# Substitution trials on a minibinder against ribosomal protein bS6

A lone tryptophan, set on a β-strand near a patch of valine and leucine side chains, marked the binding site on the target, bacterial small ribosomal subunit protein bS6. All structures and changes in binding were computational predictions, and none was checked by experiment.

Target sequence: MAQLTANYETVMVFSMKNGEESVNALVEKFSSLIGENGTITKVDTWGQRALAYPINDETVGYYVVINFTSKPDFPAELDRIYKITDGVLRSLIVAKDEEEVKEEPKEEEAPAAPAAEEPAAPAEQ

Starting minibinder (70 residues): GRIYNIKVDEDMPGALIVYYEKDGRRMNKIVPFDPKSKKDIRMARRMYERLKKKYPDRDFGYLEKILKNQ

In silico complex, binder last:
């Protein structure tokens, strides 16, 4: 049976304790890893944000989101590597089981909360 | 499109997974979410209350814990 590729979205939260250069190296590491095992379709850098609660005594983290396609067995490997890599405070991988339209979801009639609700609305840009 | 579900993963409370309909198709997207922002909390609570009323047995997981602490 041929294994089809699937769409994924992953969020990484990096420690900033070792400075911007260390963060950039981690971003490059995971971008390269994902690109070697699939195709990156978008990189969305949220940047430095306050954590909901302290992690290892850190109160801020650096957030990066990558959309990619890969074979279904790669996300488990990516997750494993996240968990053994120093500097990754948190990680999440979400499968996109429904086909995503690559159009910004400027929802014309989302519950009419254009400001707070969807500023982070599924902006593909 | 109409938002039909939202979730927060316990391991990533700074992100909200939004499920929405566009042109008759269901899609999802991860967006920033600051649990300490009154603006973000108000937005999430509004969606949560609407969805909870329509789907009272749905488990919203960690989102409910975040909203309860506000």
């Amino acid at each position: 049976m041929a294994q089809l590729t699937a769409n994924y979205e992953t969020v990484m939260v990096f420690s900033m304790k070792n400075g911007e250069e260390s963060v950039n190296a981690l971003v490059e590491k995971f971008s390269s890893l994902i690109g070697e095992n699939g195709t990156i379709t978008k990189v969305d850098t949220w940047g430095q944000r306050a954590l909901a609660y302290p992690i290892n005594d850190e109160t801020v983290g650096y957030y990066v989101v990558i959309n990619f396609t890969s074979k279904p067995d790669f996300p488990a490997e990516l997750d494993r590597i996240y968990k053994i890599t120093d500097g990754v405070l948190r990680s999440l991988i979400v499968a996109k089981d429904e086909e995503e339209v690559k159009e910004e979801p400027k929802e014309e009639e989302a519950p009419a909360a254009p400001a707070a609700e969807e500023p982070a609305a599924p902006a593909e840009q | 499109g109409r938002i039909y579900n939202i979730k927060v993963d316990e391991d990533m409370p700074g992100a909200l997974i939004v499920y929405y309909e566009k042109d008759g198709r269901r899609m999802n997207k991860i967006v920033p979410f600051d649990p300490k922002s009154k603006k973000d909390i108000r937005m999430a609570r509004r969606m949560y209350e609407r969805l909870k009323k329509k789907y009272p047995d749905r488990d919203f997981g960690y989102l409910e814990k975040i909203l309860k602490n506000q």

At the start, the binder's third strand lay against target Trp46 and Glu9, while a binder loop reached target Val11, Val13, Ala52 and Leu92. Each trial modified the best design so far, termed the parent sequence. Residues belong to the binder unless identified as the target's.

## 1. P13Y

Loop residue Pro13, which rested against target Ala52 and Tyr53, became tyrosine. The substitution was predicted to be neutral and was not kept. Tyr13 met the same partners in a shifted pose, so its larger ring apparently found little extra to grip.

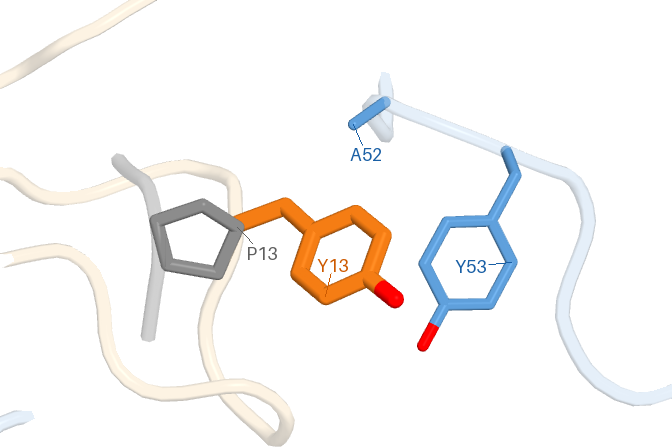
P13Y is shown with the old side chain in gray, the new one in orange, and target Ala52 and Tyr53 in blue. Here and below, any dashes link polar atoms that lie close in one sampled model; some don't hold up in repeat predictions, and the text doesn't count them.

## 2. M43Y+R50V

In the first helix, Met43 had no consistent partner and Arg50 grazed target Pro111. Predicted binding was unchanged, and the parent sequence stood. Tyr43 reached target Ala113, Pro114 and Pro122, but these belong to a probably flexible tail, where added contact may be worth little.

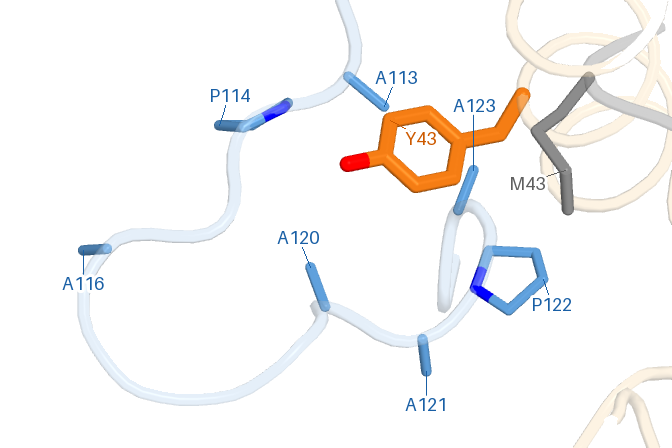
M43Y is shown with target tail residues including Ala113, Pro114 and Pro122.

## 3. I17A+R46N

Ile17, on the second strand, lightly touched target Leu92 and Val94, while helical Arg46 brushed target Pro111. The variant underperformed in silico and was discarded. Neither replacement maintained contact with the target. Alanine may have removed hydrophobic support at the edge of the interface, although its effect was not separated from that of R46N.

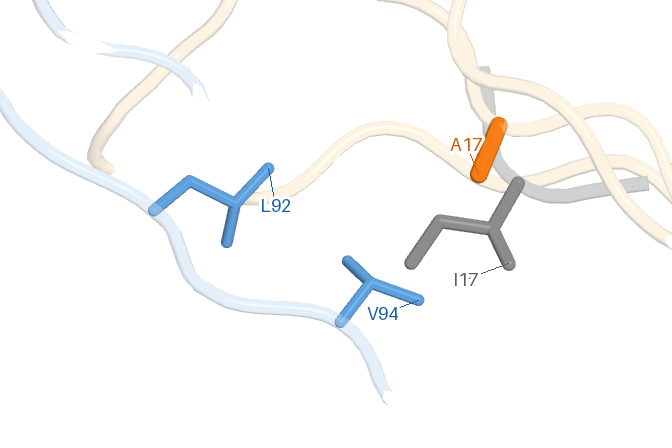
I17A is shown with target Leu92 and Val94.

## 4. K29R

Lys29, on the third strand, sat near the similarly charged target Lys42. Arginine left predicted binding unchanged and was not adopted. It held a positive charge in the same neighborhood, presumably preserving any repulsion.

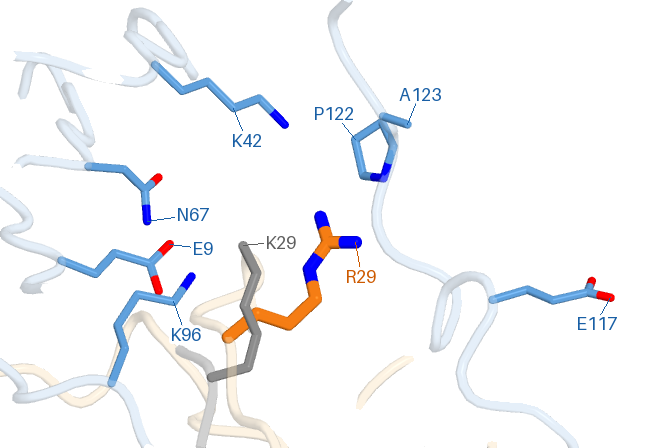
K29R is shown with target residues including Glu9, Lys42 and Lys96.

## 5. F33P

Phe33, in the loop after the third strand, made marginal contact with target Arg49. Proline was predicted to be strongly deleterious and was rejected. The complex could not be modelled reliably, leaving no contacts to interpret. Losing an aromatic ring while constraining the backbone may have disturbed the binder's own structure.

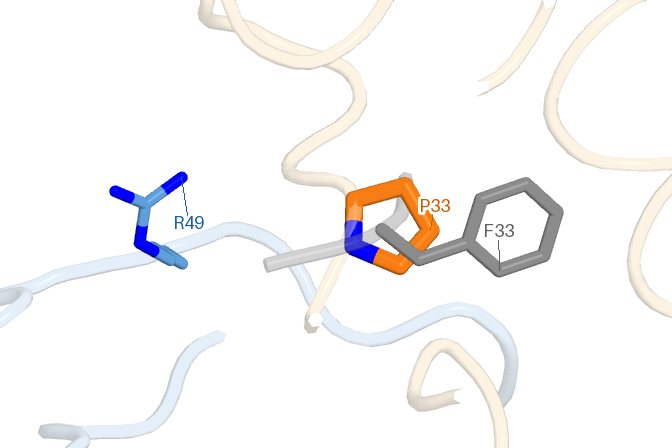
F33P is shown with target Arg49.

## 6. Y4F+P32V

Tyr4, on the first strand, had no regular target partner, whereas Pro32, on the third, lay against target Trp46. Predicted binding was reduced, and both substitutions were dropped. Val32 still met the tryptophan, but the binder moved, gaining a backbone hydrogen bond from Glu10 to target Tyr53 and losing the contact between Lys36 and target Ala52. Proline rings stack well on aromatic faces, which may explain the result, though Y4F could have contributed.

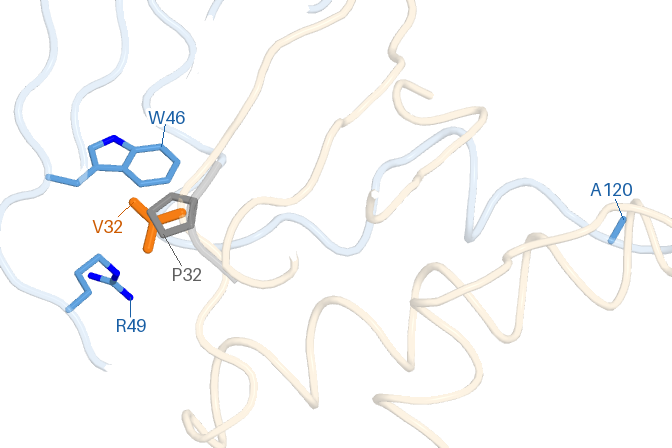
P32V is shown with target Trp46, Arg49 and Ala120.

## 7. E10I+Y20F

Loop residue Glu10 skimmed target Tyr53, and Tyr20, on the second strand, lacked a stable contact. The pair was predicted to be neutral and was set aside. Ile10 remained peripheral and Phe20 found no partner, suggesting that the added hydrophobicity went unused.

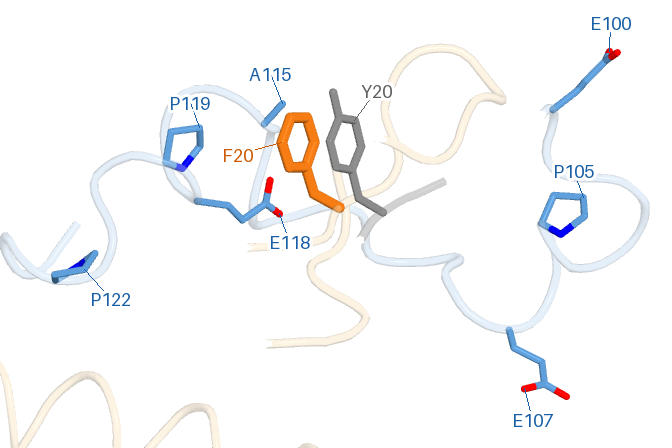
Y20F is shown with target residues including Glu100, Ala115 and Pro119.

## 8. D11N+M27S

Loop residue Asp11 lay just within reach of target Arg90, while Met27, on the third strand, did not consistently engage the target. The variant outperformed in silico and became the parent sequence. Asn11 stayed marginal and Ser27 only grazed target Asp97, so these contacts did not explain the gain. In the adjusted pose, neighboring Asn28 formed hydrogen bonds with target Ala95, Lys96 and Asp97.

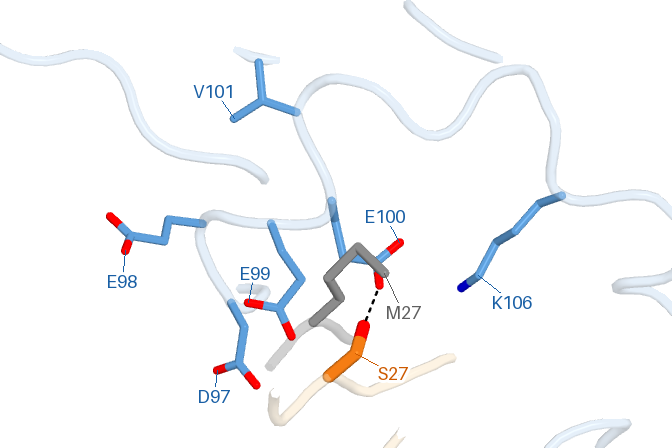
M27S is shown with target residues including Asp97, Glu98 and Glu99.

## 9. R2M+N28W

Arg2, on the first strand, had no persistent partner. Asn28, on the third, was hydrogen-bonded to the target at Ala95 and Lys96. Predicted binding was sharply reduced, and the parent sequence was retained. Met2 reached target Glu107 and Glu108, and Trp28 spread over target Asn7, Tyr8, Glu9 and Lys96, hydrogen-bonding to that glutamate. However, the asparagine's bonds disappeared, as did the backbone bond between Ile30 and target Glu9. The bulky indole probably displaced the strand.

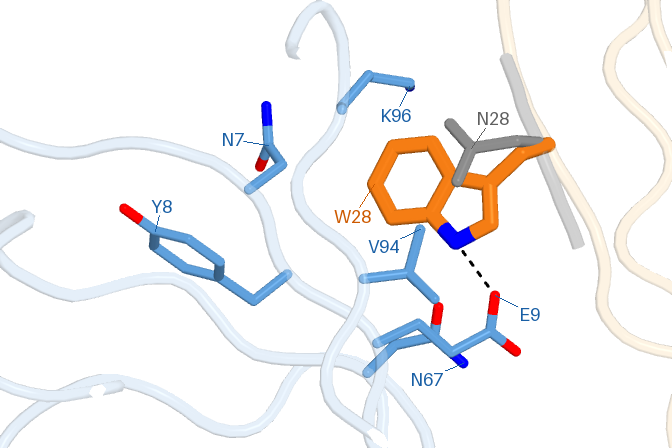
N28W is shown near target Asn7, Tyr8, Glu9 and Lys96, with the old binder overlaid on the new pose.

## 10. G14E+K54E

Loop residue Gly14 made only glancing contact with target Trp46 and Tyr63, and helical Lys54 lay outside the interface. Predicted binding was improved, and both substitutions were carried forward. Glu14 settled against target Leu51, Ala52 and Tyr63, hydrogen-bonded to the backbone of that alanine and formed a salt bridge with target Arg90. Pro13 also gained contact with the arginine. Filling this space with a complementary charge was the likelier source of the gain, although G14E was not tested alone.

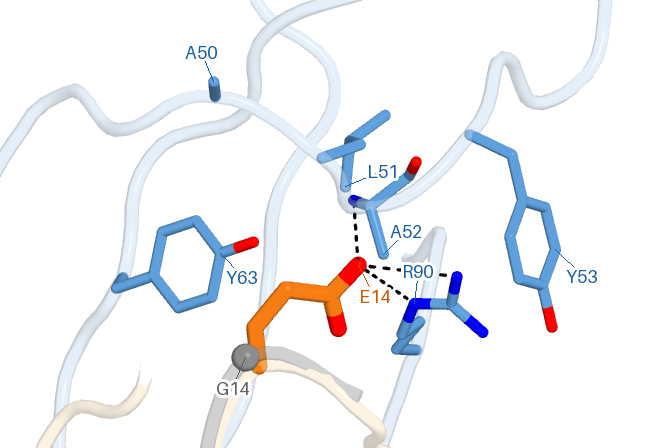
G14E is shown with target residues including Leu51, Ala52, Tyr63 and Arg90.

## 11. N28D+I30V

On the third strand, Asn28 bonded to the target backbone at Ala95 and Asp97, and Ile30 nestled among target Glu9, Val11, Trp46 and Val94. The combination was predicted to be deleterious and was not kept. Asp28 lost the bond to target Ala95 and brought negative charge near target Glu9. Val30 preserved its backbone bond but no longer reached target Val11 or Val94. Either change could account for the decline. Contacts with target Glu99 and Val101 were also lost.

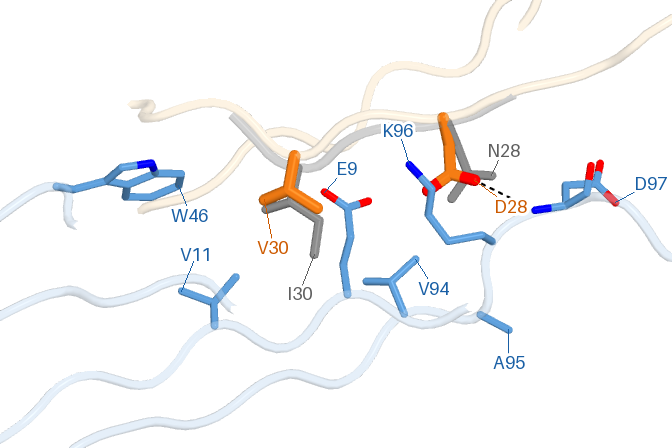
N28D+I30V is shown near target Glu9, Val11, Trp46, Val94 and Ala95, with the old binder overlaid on the new pose.

## 12. R26E+E54Q

Arg26, on the third strand, paired its backbone with that of target Glu99 and leaned on target Val101. Helical Glu54 had no lasting contact. Predicted binding was unchanged, so the parent sequence stayed. Glu26 lost both interactions and approached the acidic target Asp97, while Lys22 gained a salt bridge to target Glu103. Either that bridge compensated or the lost contacts mattered little.

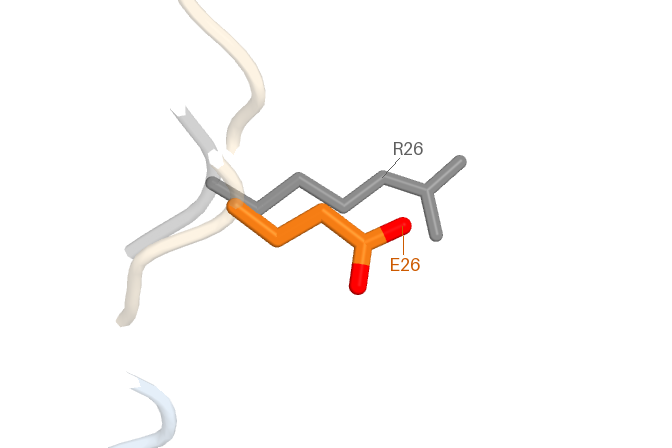
R26E is shown with the old binder overlaid on the new pose and no target residue near enough to draw.

## 13. P13V+Y20I

Pro13 sat against target Ala52 and Arg90, while Tyr20 still lacked a regular partner. The variant underperformed in silico and was rejected. Val13 made only faint contacts, and Glu14 lost its close packing against target Arg90. Since tyrosine had been tolerated at position 13, proline itself seemed dispensable, but β-branched valine may have fitted the loop poorly. Ile20 could also have affected the fold.

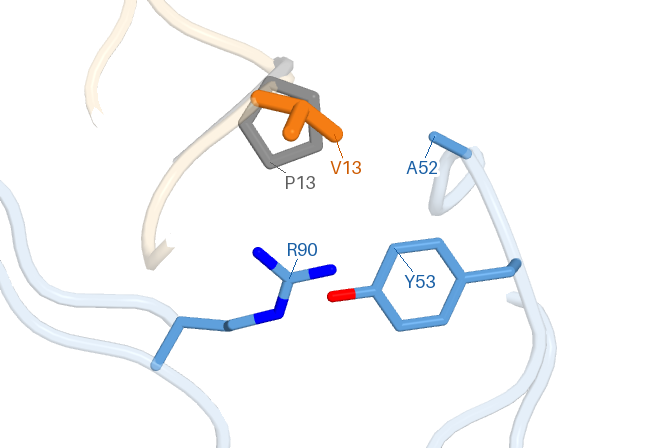
P13V is shown with target Ala52, Tyr53 and Arg90.

## 14. E49R

Glu49, in the first helix, made no sustained contact with the target. The charge reversal was predicted to be neutral and was not adopted. Arg49 was equally unengaged, probably lying too far away for its charge to matter.

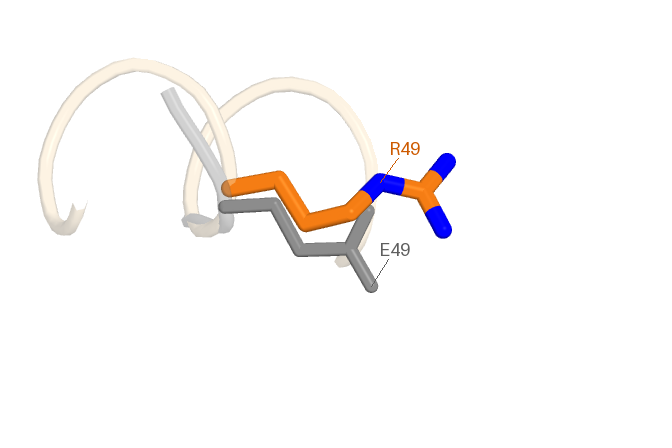
E49R is shown with no target residue near enough to draw.

## 15. M12F

Loop residue Met12 occupied the patch formed by target Val11, Val13, Arg90, Ser91 and Leu92. Phenylalanine was predicted to be beneficial and entered the parent sequence. It kept all those partners and added target Tyr63. As the binder resettled, Ile17 closed onto target Leu92 and Met43 onto target Pro119. The rigid aromatic ring probably filled this largely hydrophobic surface better than flexible methionine did.

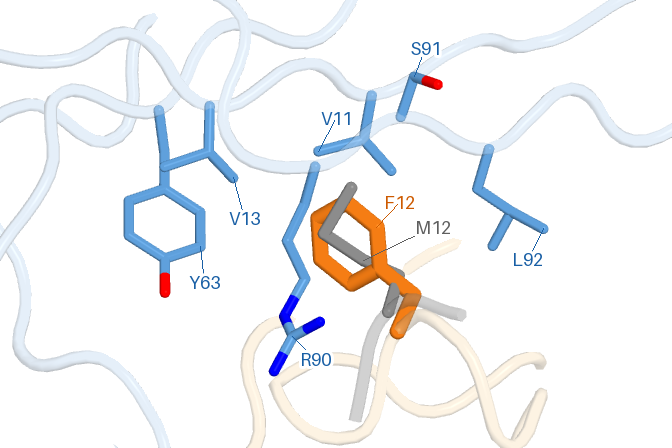
M12F is shown with target Val11, Val13, Tyr63, Arg90, Ser91 and Leu92.

## 16. F12M+K29R

Phe12 covered the hydrophobic patch, including target Tyr63, and Lys29 remained near target Lys42. Predicted binding was reduced, and the variant was discarded. Met12 fell short of the tyrosine, the contacts recently gained by Ile17 and Met43 vanished, and Arg29 only brushed target Glu9. Because K29R alone had been neutral, the return to methionine was the probable cause.

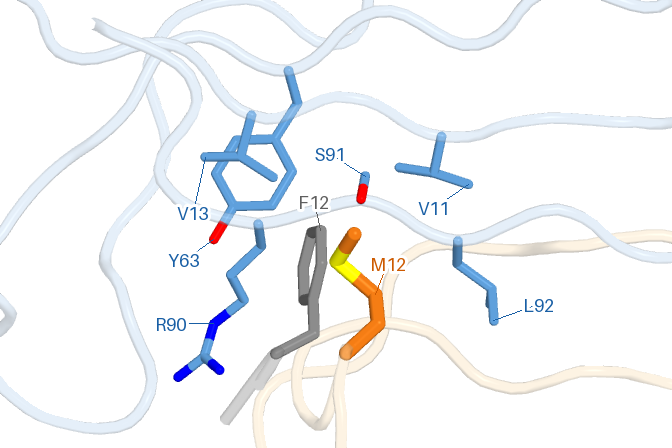
F12M is shown with target Val11, Val13, Tyr63, Arg90, Ser91 and Leu92.

## 17. S27P+S37D

Ser27, on the third strand, lightly touched target Lys96 and Asp97, while loop residue Ser37 had no consistent partner. The pair underperformed markedly in silico and was dropped. Pro27 pressed against target Lys96, Asp37 stayed unengaged, and nearby binder residues even gained interactions, so the contacts did not explain the loss. Proline, which lacks an amide hydrogen and suits strands poorly, may have strained the binder, but S37D could not be excluded.

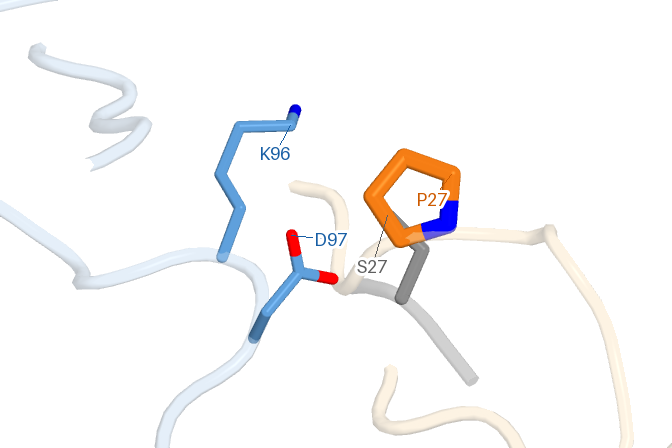
S27P is shown near target Lys96 and Asp97, with the old binder overlaid on the new pose.

## 18. E14N+M43I

Glu14 linked the backbone of target Ala52 to target Arg90, and helical Met43 rested on target Pro119. Predicted binding was greatly reduced, and the parent sequence was retained. Asn14 bonded to the target backbone at Ala50 and Ala52 but could not form the salt bridge. Pro13 separated from target Arg90, Lys36 from target Ala52, and Ile43 from the target's tail. As position 43 had earlier tolerated tyrosine, the missing carboxylate was the more plausible cause.

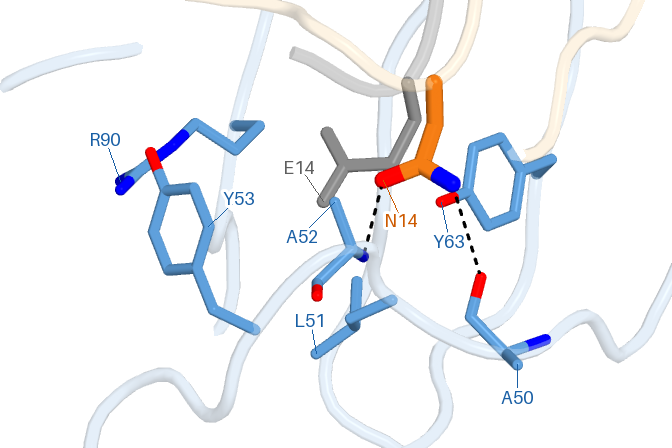
E14N is shown with target residues including Ala50, Ala52, Tyr63 and Arg90.

## The final design and what the predictions favored

The best design carried D11N+M12F+G14E+M27S+K54E. It far outperformed the starting design in silico, and its interface was modelled with confidence.

Final sequence: GRIYNIKVDENFPEALIVYYEKDGRRSNKIVPFDPKSKKDIRMARRMYERLKKEYPDRDFGYLEKILKNQ

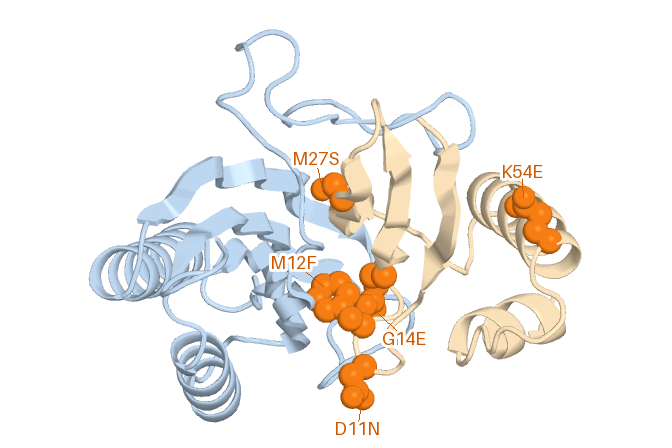
The final complex is shown with the target in pale blue, the binder in pale orange, and side chains that differ from the start as orange spheres.

The predictions favored a binder that held the target with a loop and a strand. In the loop, position 12 was best served by an aromatic ring over target Val11, Val13, Tyr63 and Leu92, the only gain isolated by a single substitution. Position 14 appeared to need an acidic side chain able to reach both target Arg90 and the backbone of target Ala52, with Pro13 fitting alongside.

On the strand, the evidence came from paired substitutions. It favored a compact, neutral hydrogen-bond donor such as asparagine at position 28, isoleucine at position 30 to span target Val11, Trp46 and Val94, and proline at position 32 against the tryptophan. Ile17 appeared to be useful hydrophobic support, and Asn11 and Ser27 were favored together for reasons that remained unclear.

The predictions argued against proline at position 33 and, less directly, against proline at 27, bulk or negative charge at 28, valine at 13 or 32, and shorter side chains at 17 or 30. Additional contact with the target's acidic, proline-rich tail brought no dependable predicted benefit.